# Binding a strand edge and sheet face on a CesT family chaperone

The surface we are covering is the exposed edge of a β-sheet, together with the neighboring face of that sheet. It belongs to a CesT family type III secretion chaperone from Noviherbaspirillum, and our binder is an 81-residue miniprotein. All structures and outcomes here are computed predictions, plausible but untested by experiment.

The target sequence: MHVSHSRPTSSPPAGSGFSQRLQFMLQQLNIPVTPGPAADAYLLRFTDEPNIYVMSAASGTVLHAACEAAVLPPAPPSAMLSGLLALNHKPSGDLDATVSLDTRTGTVVVSSRHLLSAVDSAMLNTILSAIRRKTNAVQGVLTGSPAANMHRPAHRSWKG

The starting binder: MDWAWFFYIIHLFRRFRRRRKSRRLRARAIVFSSDDDGGSSVAVVEYELVDDDGRPLAIVVYYYKDANGRKIEIIAIRILR

Predicted complex (target, then binder):
Amino acid sequence: MHVSHSRPTSSPPAGSGFSQRLQFMLQQLNIPVTPGPAADAYLLRFTDEPNIYVMSAASGTVLHAACEAAVLPPAPPSAMLSGLLALNHKPSGDLDATVSLDTRTGTVVVSSRHLLSAVDSAMLNTILSAIRRKTNAVQGVLTGSPAANMHRPAHRSWKG
Amino acid sequence: MDWAWFFYIIHLFRRFRRRRKSRRLRARAIVFSSDDDGGSSVAVVEYELVDDDGRPLAIVVYYYKDANGRKIEIIAIRILR
């Protein structure tokens, strides 16, 4: 007889690599990925949503999530740049993604980094949602948003 | 940090998959396709991406699901160099 200690957890098994842990977490979030060869990075694309990259970093100890949110226009107005910087102000302290600029391409990148060992499926869902929200905010700053498109999809009721 | 490698590989994959006929992208195909209950489909394809010399550069697994117009694509990349 063995000590009974089996308890389902939302964490992947100990000793799992990045790919195995990520696949497990995605499946728990009902994102259909089949088991496959170990991978270093995943691109996740959903209809009408930004593409989100999830990557291994620091020799497999860090999960890095990122989205290429927008490309700056040439000679961007200073108010646009200030608006982007203001998005990095986070007085509440909850998980939040960082807005940065790849100056080589003019691409505005929204990203966050996490110790892989601290990420379970609930945390991954929080990370993906934070990336999505900040990406939408970046795009809003770049459009200047005064009624350019009145029909935005309403977030009525859904479970994610 | 090293996201430039992953973006480069993803860019090459999407470019060569669009062309379909590139010598640099070789399908090794674990293809599963299922049409059930009104137009749902699933496909999984494994590719090998090679450099100009034919040496392996990355393994790419492409996962596609379409359920009544809601599409999910997952591209998993293992960099070999």

The binder's fourth strand pairs with the target backbone from Asp40 to Thr47, while its first helix lies over target Leu43, Tyr53 and Met55. Each variant is compared with the parent, the best design so far.

## The paired strand and the helix beside it

We begin with E46L+V61A+K71I, which is expected to be a weaker binder than the parent. Alanine at binder position 61 no longer reaches target Pro37, and Ile71 loses the backbone pairing with target Thr47, though one hydrogen bond survives. Either loss could matter.

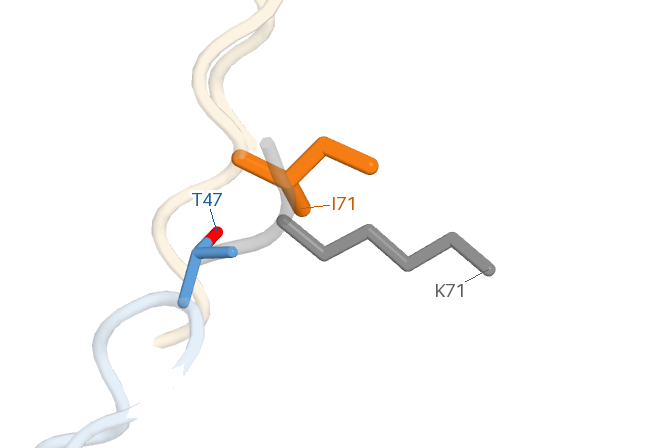
K71I beside target Thr47, with the old side chain gray, the new one orange and target residues blue. Each close-up shows one of several predicted models, with close polar atoms joined by dashes; the discussion ignores those that don't recur across predictions.

I10H+K71N is inferior by the score. Binder Asn71 keeps both bonds to target Thr47, while His10 still rests on target Leu43 and Tyr53 and adds a hydrogen bond to the tyrosine. The contacts don't explain the decline, although burying a polar ring may be costly.

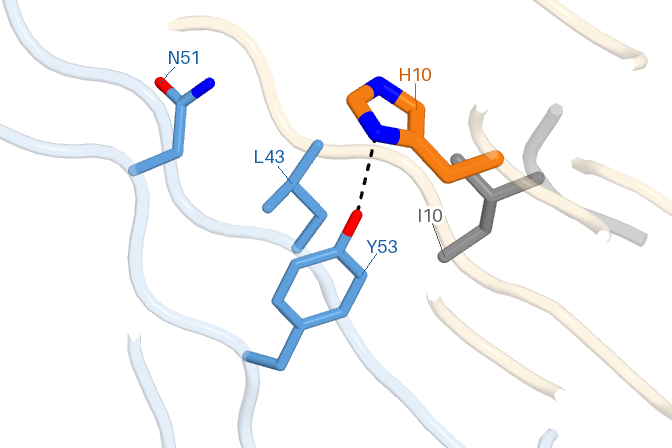
I10H with target Leu43, Asn51 and Tyr53.

E46V+Y63W+E73L comes out level, so the parent stays. Binder Trp63 gives up the tyrosine's contacts with target Pro32 and Thr34, and Leu73 keeps its backbone bond to target Arg45 but cannot form a salt bridge. New packing by binder Val42 and Tyr62 on target Pro32 and Val33 may compensate.

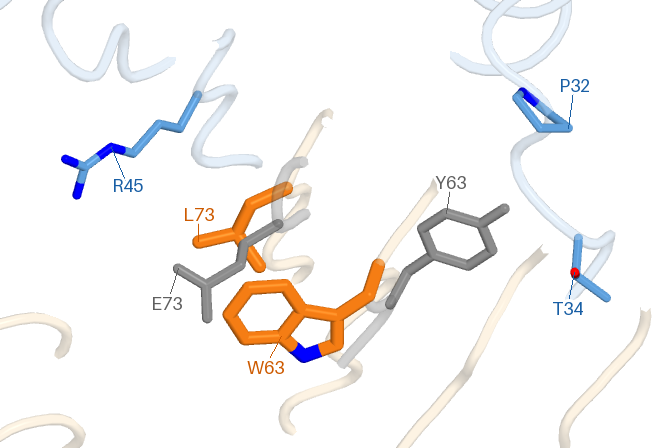
E73L and Y63W with target Pro32, Thr34 and Arg45.

With E46R+R78W, we expect a much weaker binder. The model finds no reliable arrangement of the complex, leaving no new contacts to read. In the parent, binder Glu46 grazes target Pro37 and Arg78 lies against target Ala38; the charge reversal, the bulky ring or both could be responsible.

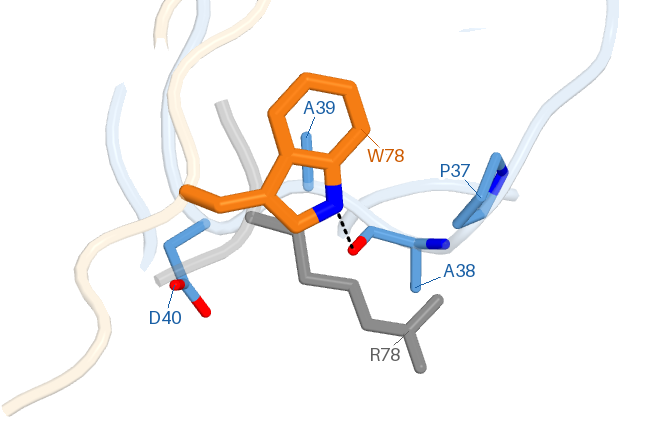
R78W near target Pro37, Ala38, Ala39 and Asp40.

The score rates W3I+K71Y inferior. Binder Ile3 touches target Met55 and His64, as the larger tryptophan did, but Tyr71 loses the backbone pairing with target Thr47. All three replacements of binder Lys71 accompany a decline, though none is tested alone.

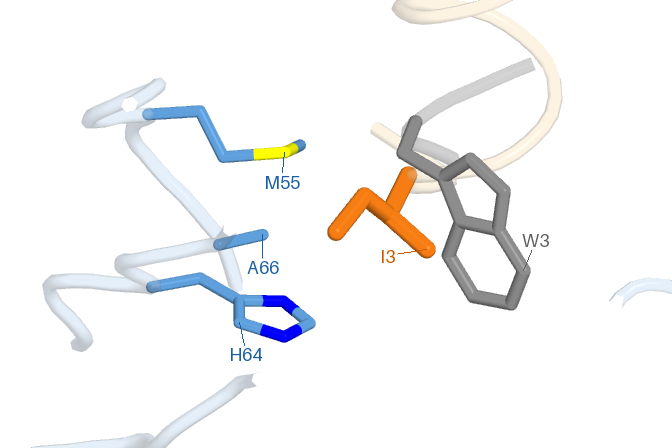
W3I with target Met55, His64 and Ala66.

G69Q+E73W is expected to bind far more weakly. Binder Trp73 stays against target Arg45 without the salt bridge, and binder Lys71 loses its backbone pairing with target Thr47. Glycine allows turns that other residues resist, so replacing it in the binder's loop may unsettle this end of the strand.

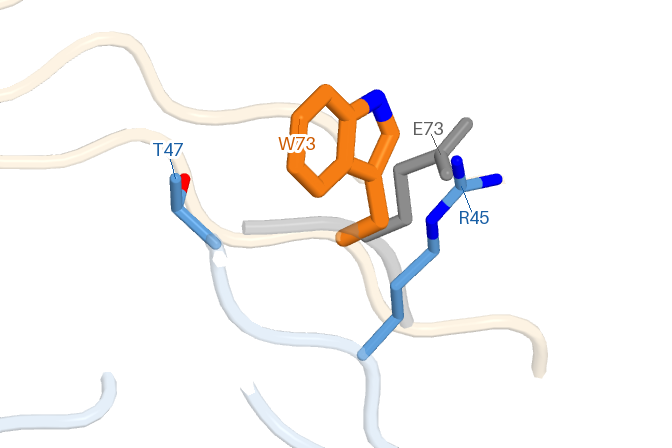
E73W with target Arg45 and Thr47.

## The helix on the sheet face

I10M is superior by the score and becomes the parent. Where isoleucine touched target Leu43 and Tyr53, methionine spans target Tyr53 and Glu68, and the binder shifts. Binder Asp2 gains a salt bridge to target Arg113 and Trp5 reaches target Asp40 and Ser56, while binder Trp3, Phe6 and Phe7 give up some packing. A flexible, unbranched side chain probably lets the helix settle more comfortably.

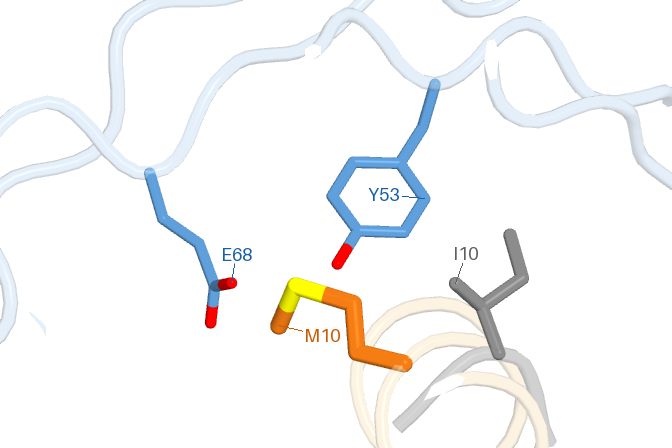
I10M with target Tyr53 and Glu68, the old binder laid onto the new pose.

D2Q+W5S+F13A is far inferior by the score, and no dependable complex emerges. The edits remove the charge that paired with target Arg113, the ring on target Asp40, and the binder phenylalanine lying across target Ala41, Tyr42, Leu43 and Tyr53. This variant cannot tell us which matters most.

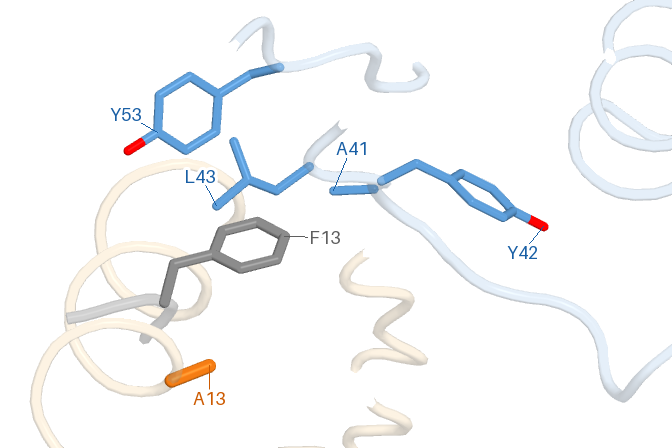
F13A with target Ala41, Tyr42, Leu43 and Tyr53, the variant laid onto the earlier design's pose.

W3E+Y62T is expected to be a stronger binder, and we carry both edits forward. Binder Trp3 had been touching target Val109; the glutamate has no lasting target contact, and neither residue at binder position 62 has one. The contacts offer no explanation, but an acid near the start of a helix often stabilizes it, and threonine suits a strand.

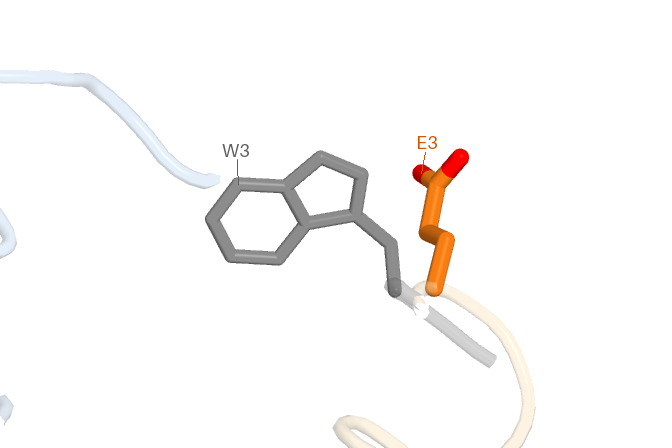
W3E, with the old binder laid onto the new pose and no target residue near enough to draw.

## The flanking loops and the strand edge

K65E+R81N leaves the score essentially unchanged, and we keep the parent. Binder Glu65 loses the lysine's contact with target Pro32, and Asn81 gives up a faint one with target Asp40. Binder Val44 and Thr62 pick up target Thr34, so this loop seems to accept different sets of contacts.

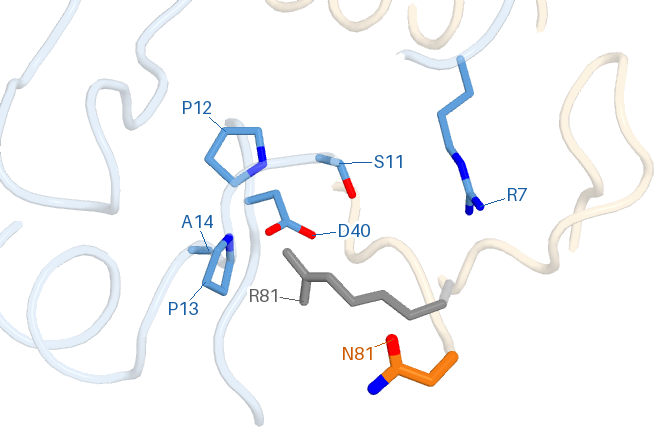
R81N near target Arg7, Ser11, Pro12 and Asp40.

For R14K+V44I+I74V, the prediction is a stronger binder, and it becomes the parent. Binder Lys14 keeps the salt bridge to target Glu68 without the arginine's close approach to target Arg104, plausibly easing repulsion. Binder Val74 stays on target Leu44 and exchanges target Ile31 for Val33, while binder Ile44 only brushes target Thr34. The credit belongs to the three edits together.

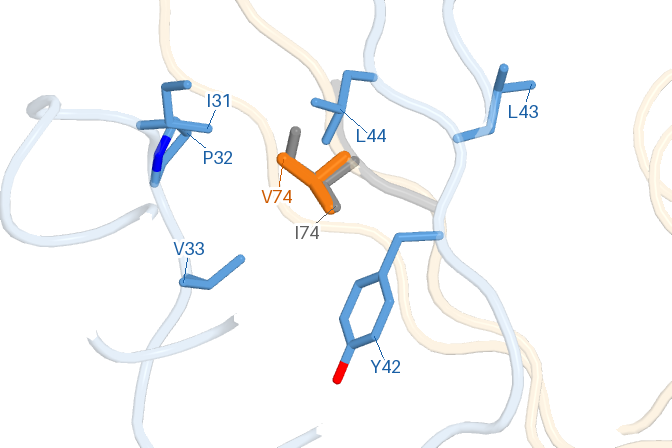
I74V with target Ile31, Pro32, Val33 and Leu44.

Y47L+I75V+A76S scores as far inferior. Binder Val75 retains the backbone bond to target Leu43 but loses the isoleucine's packing against it. Binder Ser76 brings a hydroxyl to target Tyr42 where alanine offered only a methyl, and binder position 47 stays clear of the target. Poorer nonpolar contact along the strand is a reasonable suspect.

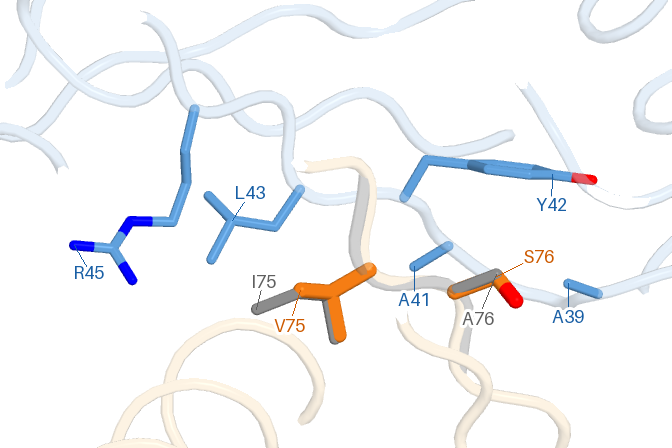
I75V and A76S with target Ala41, Tyr42, Leu43 and Arg45.

I77L+R78K is expected to bind about as well as the parent, which stays. Binder Leu77 preserves the backbone bonds to target Asp40 and Ala41, and Lys78 turns glancing contacts into packing on target Ala39 and a salt bridge with Asp40. Meanwhile binder Trp5 leaves target Pro8, Ser11 and Pro12, perhaps offsetting the gain.

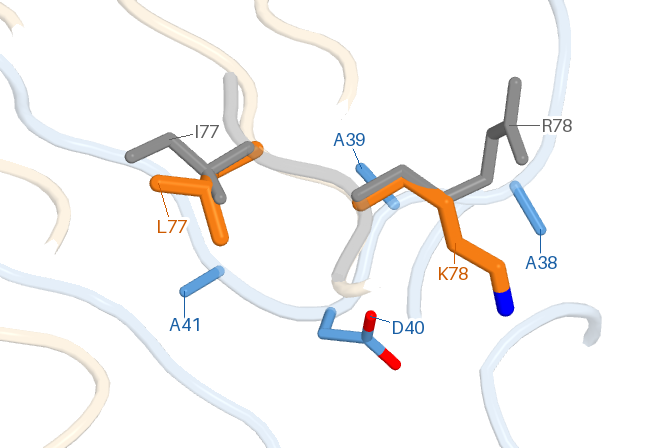
I77L and R78K with target Ala38, Ala39, Asp40 and Ala41.

## Where helix and strand meet

F13V is expected to be a much weaker binder. The phenylalanine covers target Ala41, Tyr42, Leu43 and Tyr53, whereas valine holds no steady contact and the binder moves. Because this edit stands alone, we can assign the loss to binder position 13. A large ring apparently fills space that a short, branched side chain cannot.

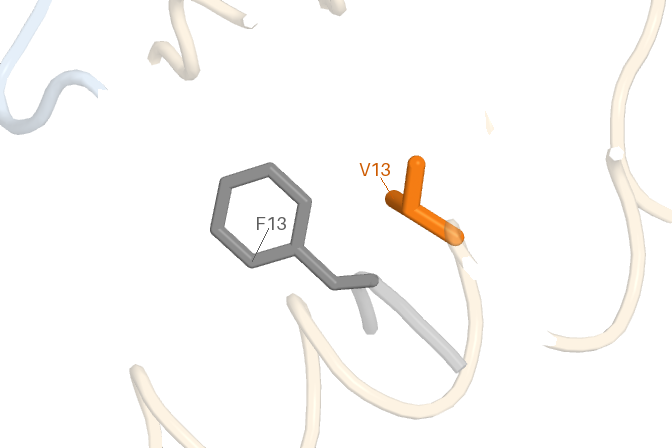
F13V, with the old binder laid onto the new pose and no target residue near enough to draw.

W5R+F6H+R17L ties with the parent by the score and is not kept. Binder Arg5 trades packing on target Pro8, Ser11 and Pro12 for a salt bridge to target Asp40 and hydrogen bonds to target Ser56. Binder His6 stays on target Met55 and His64, and Leu17 removes a positive charge beside target Arg45. These polar gains may balance the lost packing on the target's N-terminal segment.

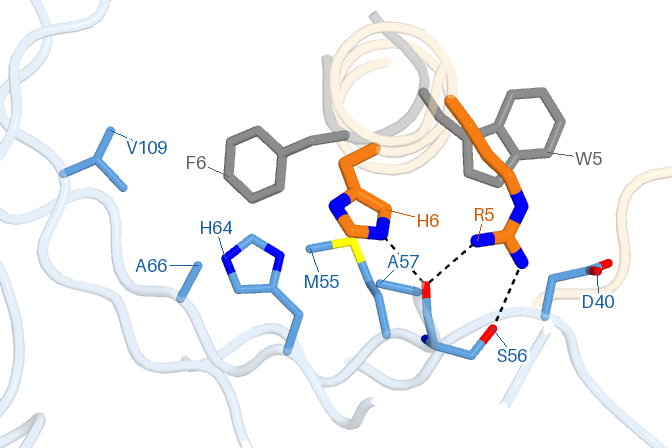
W5R and F6H with target Asp40, Met55, Ser56 and His64.

I9V+E73L is far inferior by the score. Binder Val9 still touches target Ala41 and Met55, with less bulk, while Leu73 loses the salt bridge to target Arg45 and the contact with target Trp158. E73L appeared earlier in a variant that held level, so its cost may depend on context, or the smaller valine may be responsible.

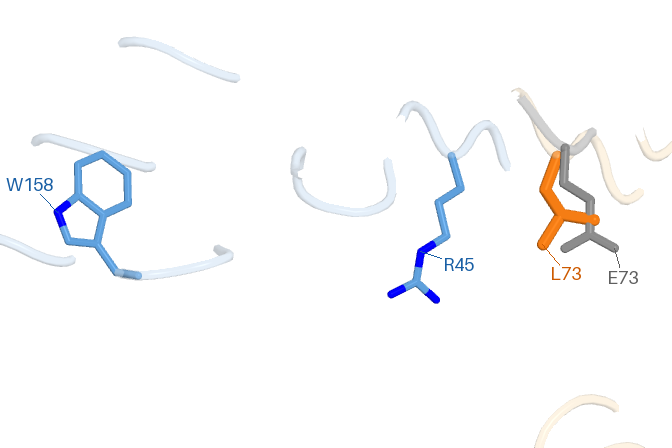
E73L with target Arg45 and Trp158.

## What this surface asks of a binder

The best design carries W3E+I10M+R14K+V44I+Y62T+I74V. It is expected to be a far stronger binder than the starting design, and its interface is modelled with confidence.

Its sequence: MDEAWFFYIMHLFKRFRRRRKSRRLRARAIVFSSDDDGGSSVAIVEYELVDDDGRPLAIVVTYYKDANGRKIEVIAIRILR

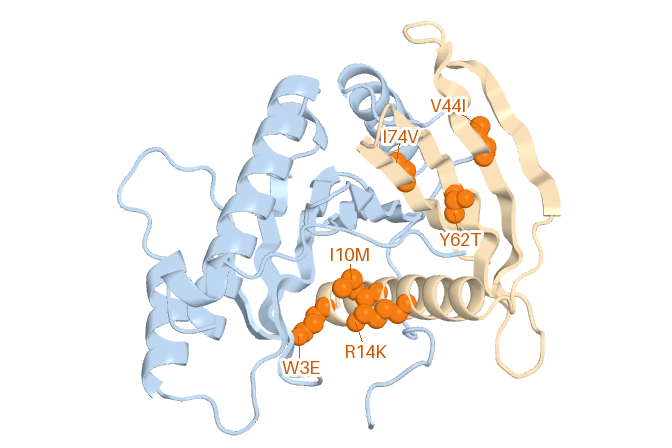
The whole final complex, with the target pale blue, the binder pale orange and side chains that differ from the start as orange spheres.

The predictions favor a binder strand that pairs with the target backbone from Asp40 to Thr47 and presents nonpolar side chains along it: Ile72 toward target Pro32 and Phe46, Val74 toward Val33 and Leu44, Ile75 toward Leu43, and Ala76 toward Tyr42. They also lean toward keeping binder Lys71 and an acid at position 73 opposite target Arg45, though neither is tested alone.

On the helix, the clearest predicted preferences are a large aromatic at binder position 13, over target Leu43 and Tyr53, and a flexible methionine at position 10. Binder Lys14 supplies a partner for target Glu68, and Ile9 covers target Ala41 and Met55. Binder positions 5 and 6 appear to tolerate polar residues that find hydrogen-bond partners.

Above all, the predictions argue against shrinking binder Phe13. With less certainty, they discourage trimming binder Ile9 or Ile75, making position 76 polar, replacing Gly69, or putting tryptophan at position 73 or 78.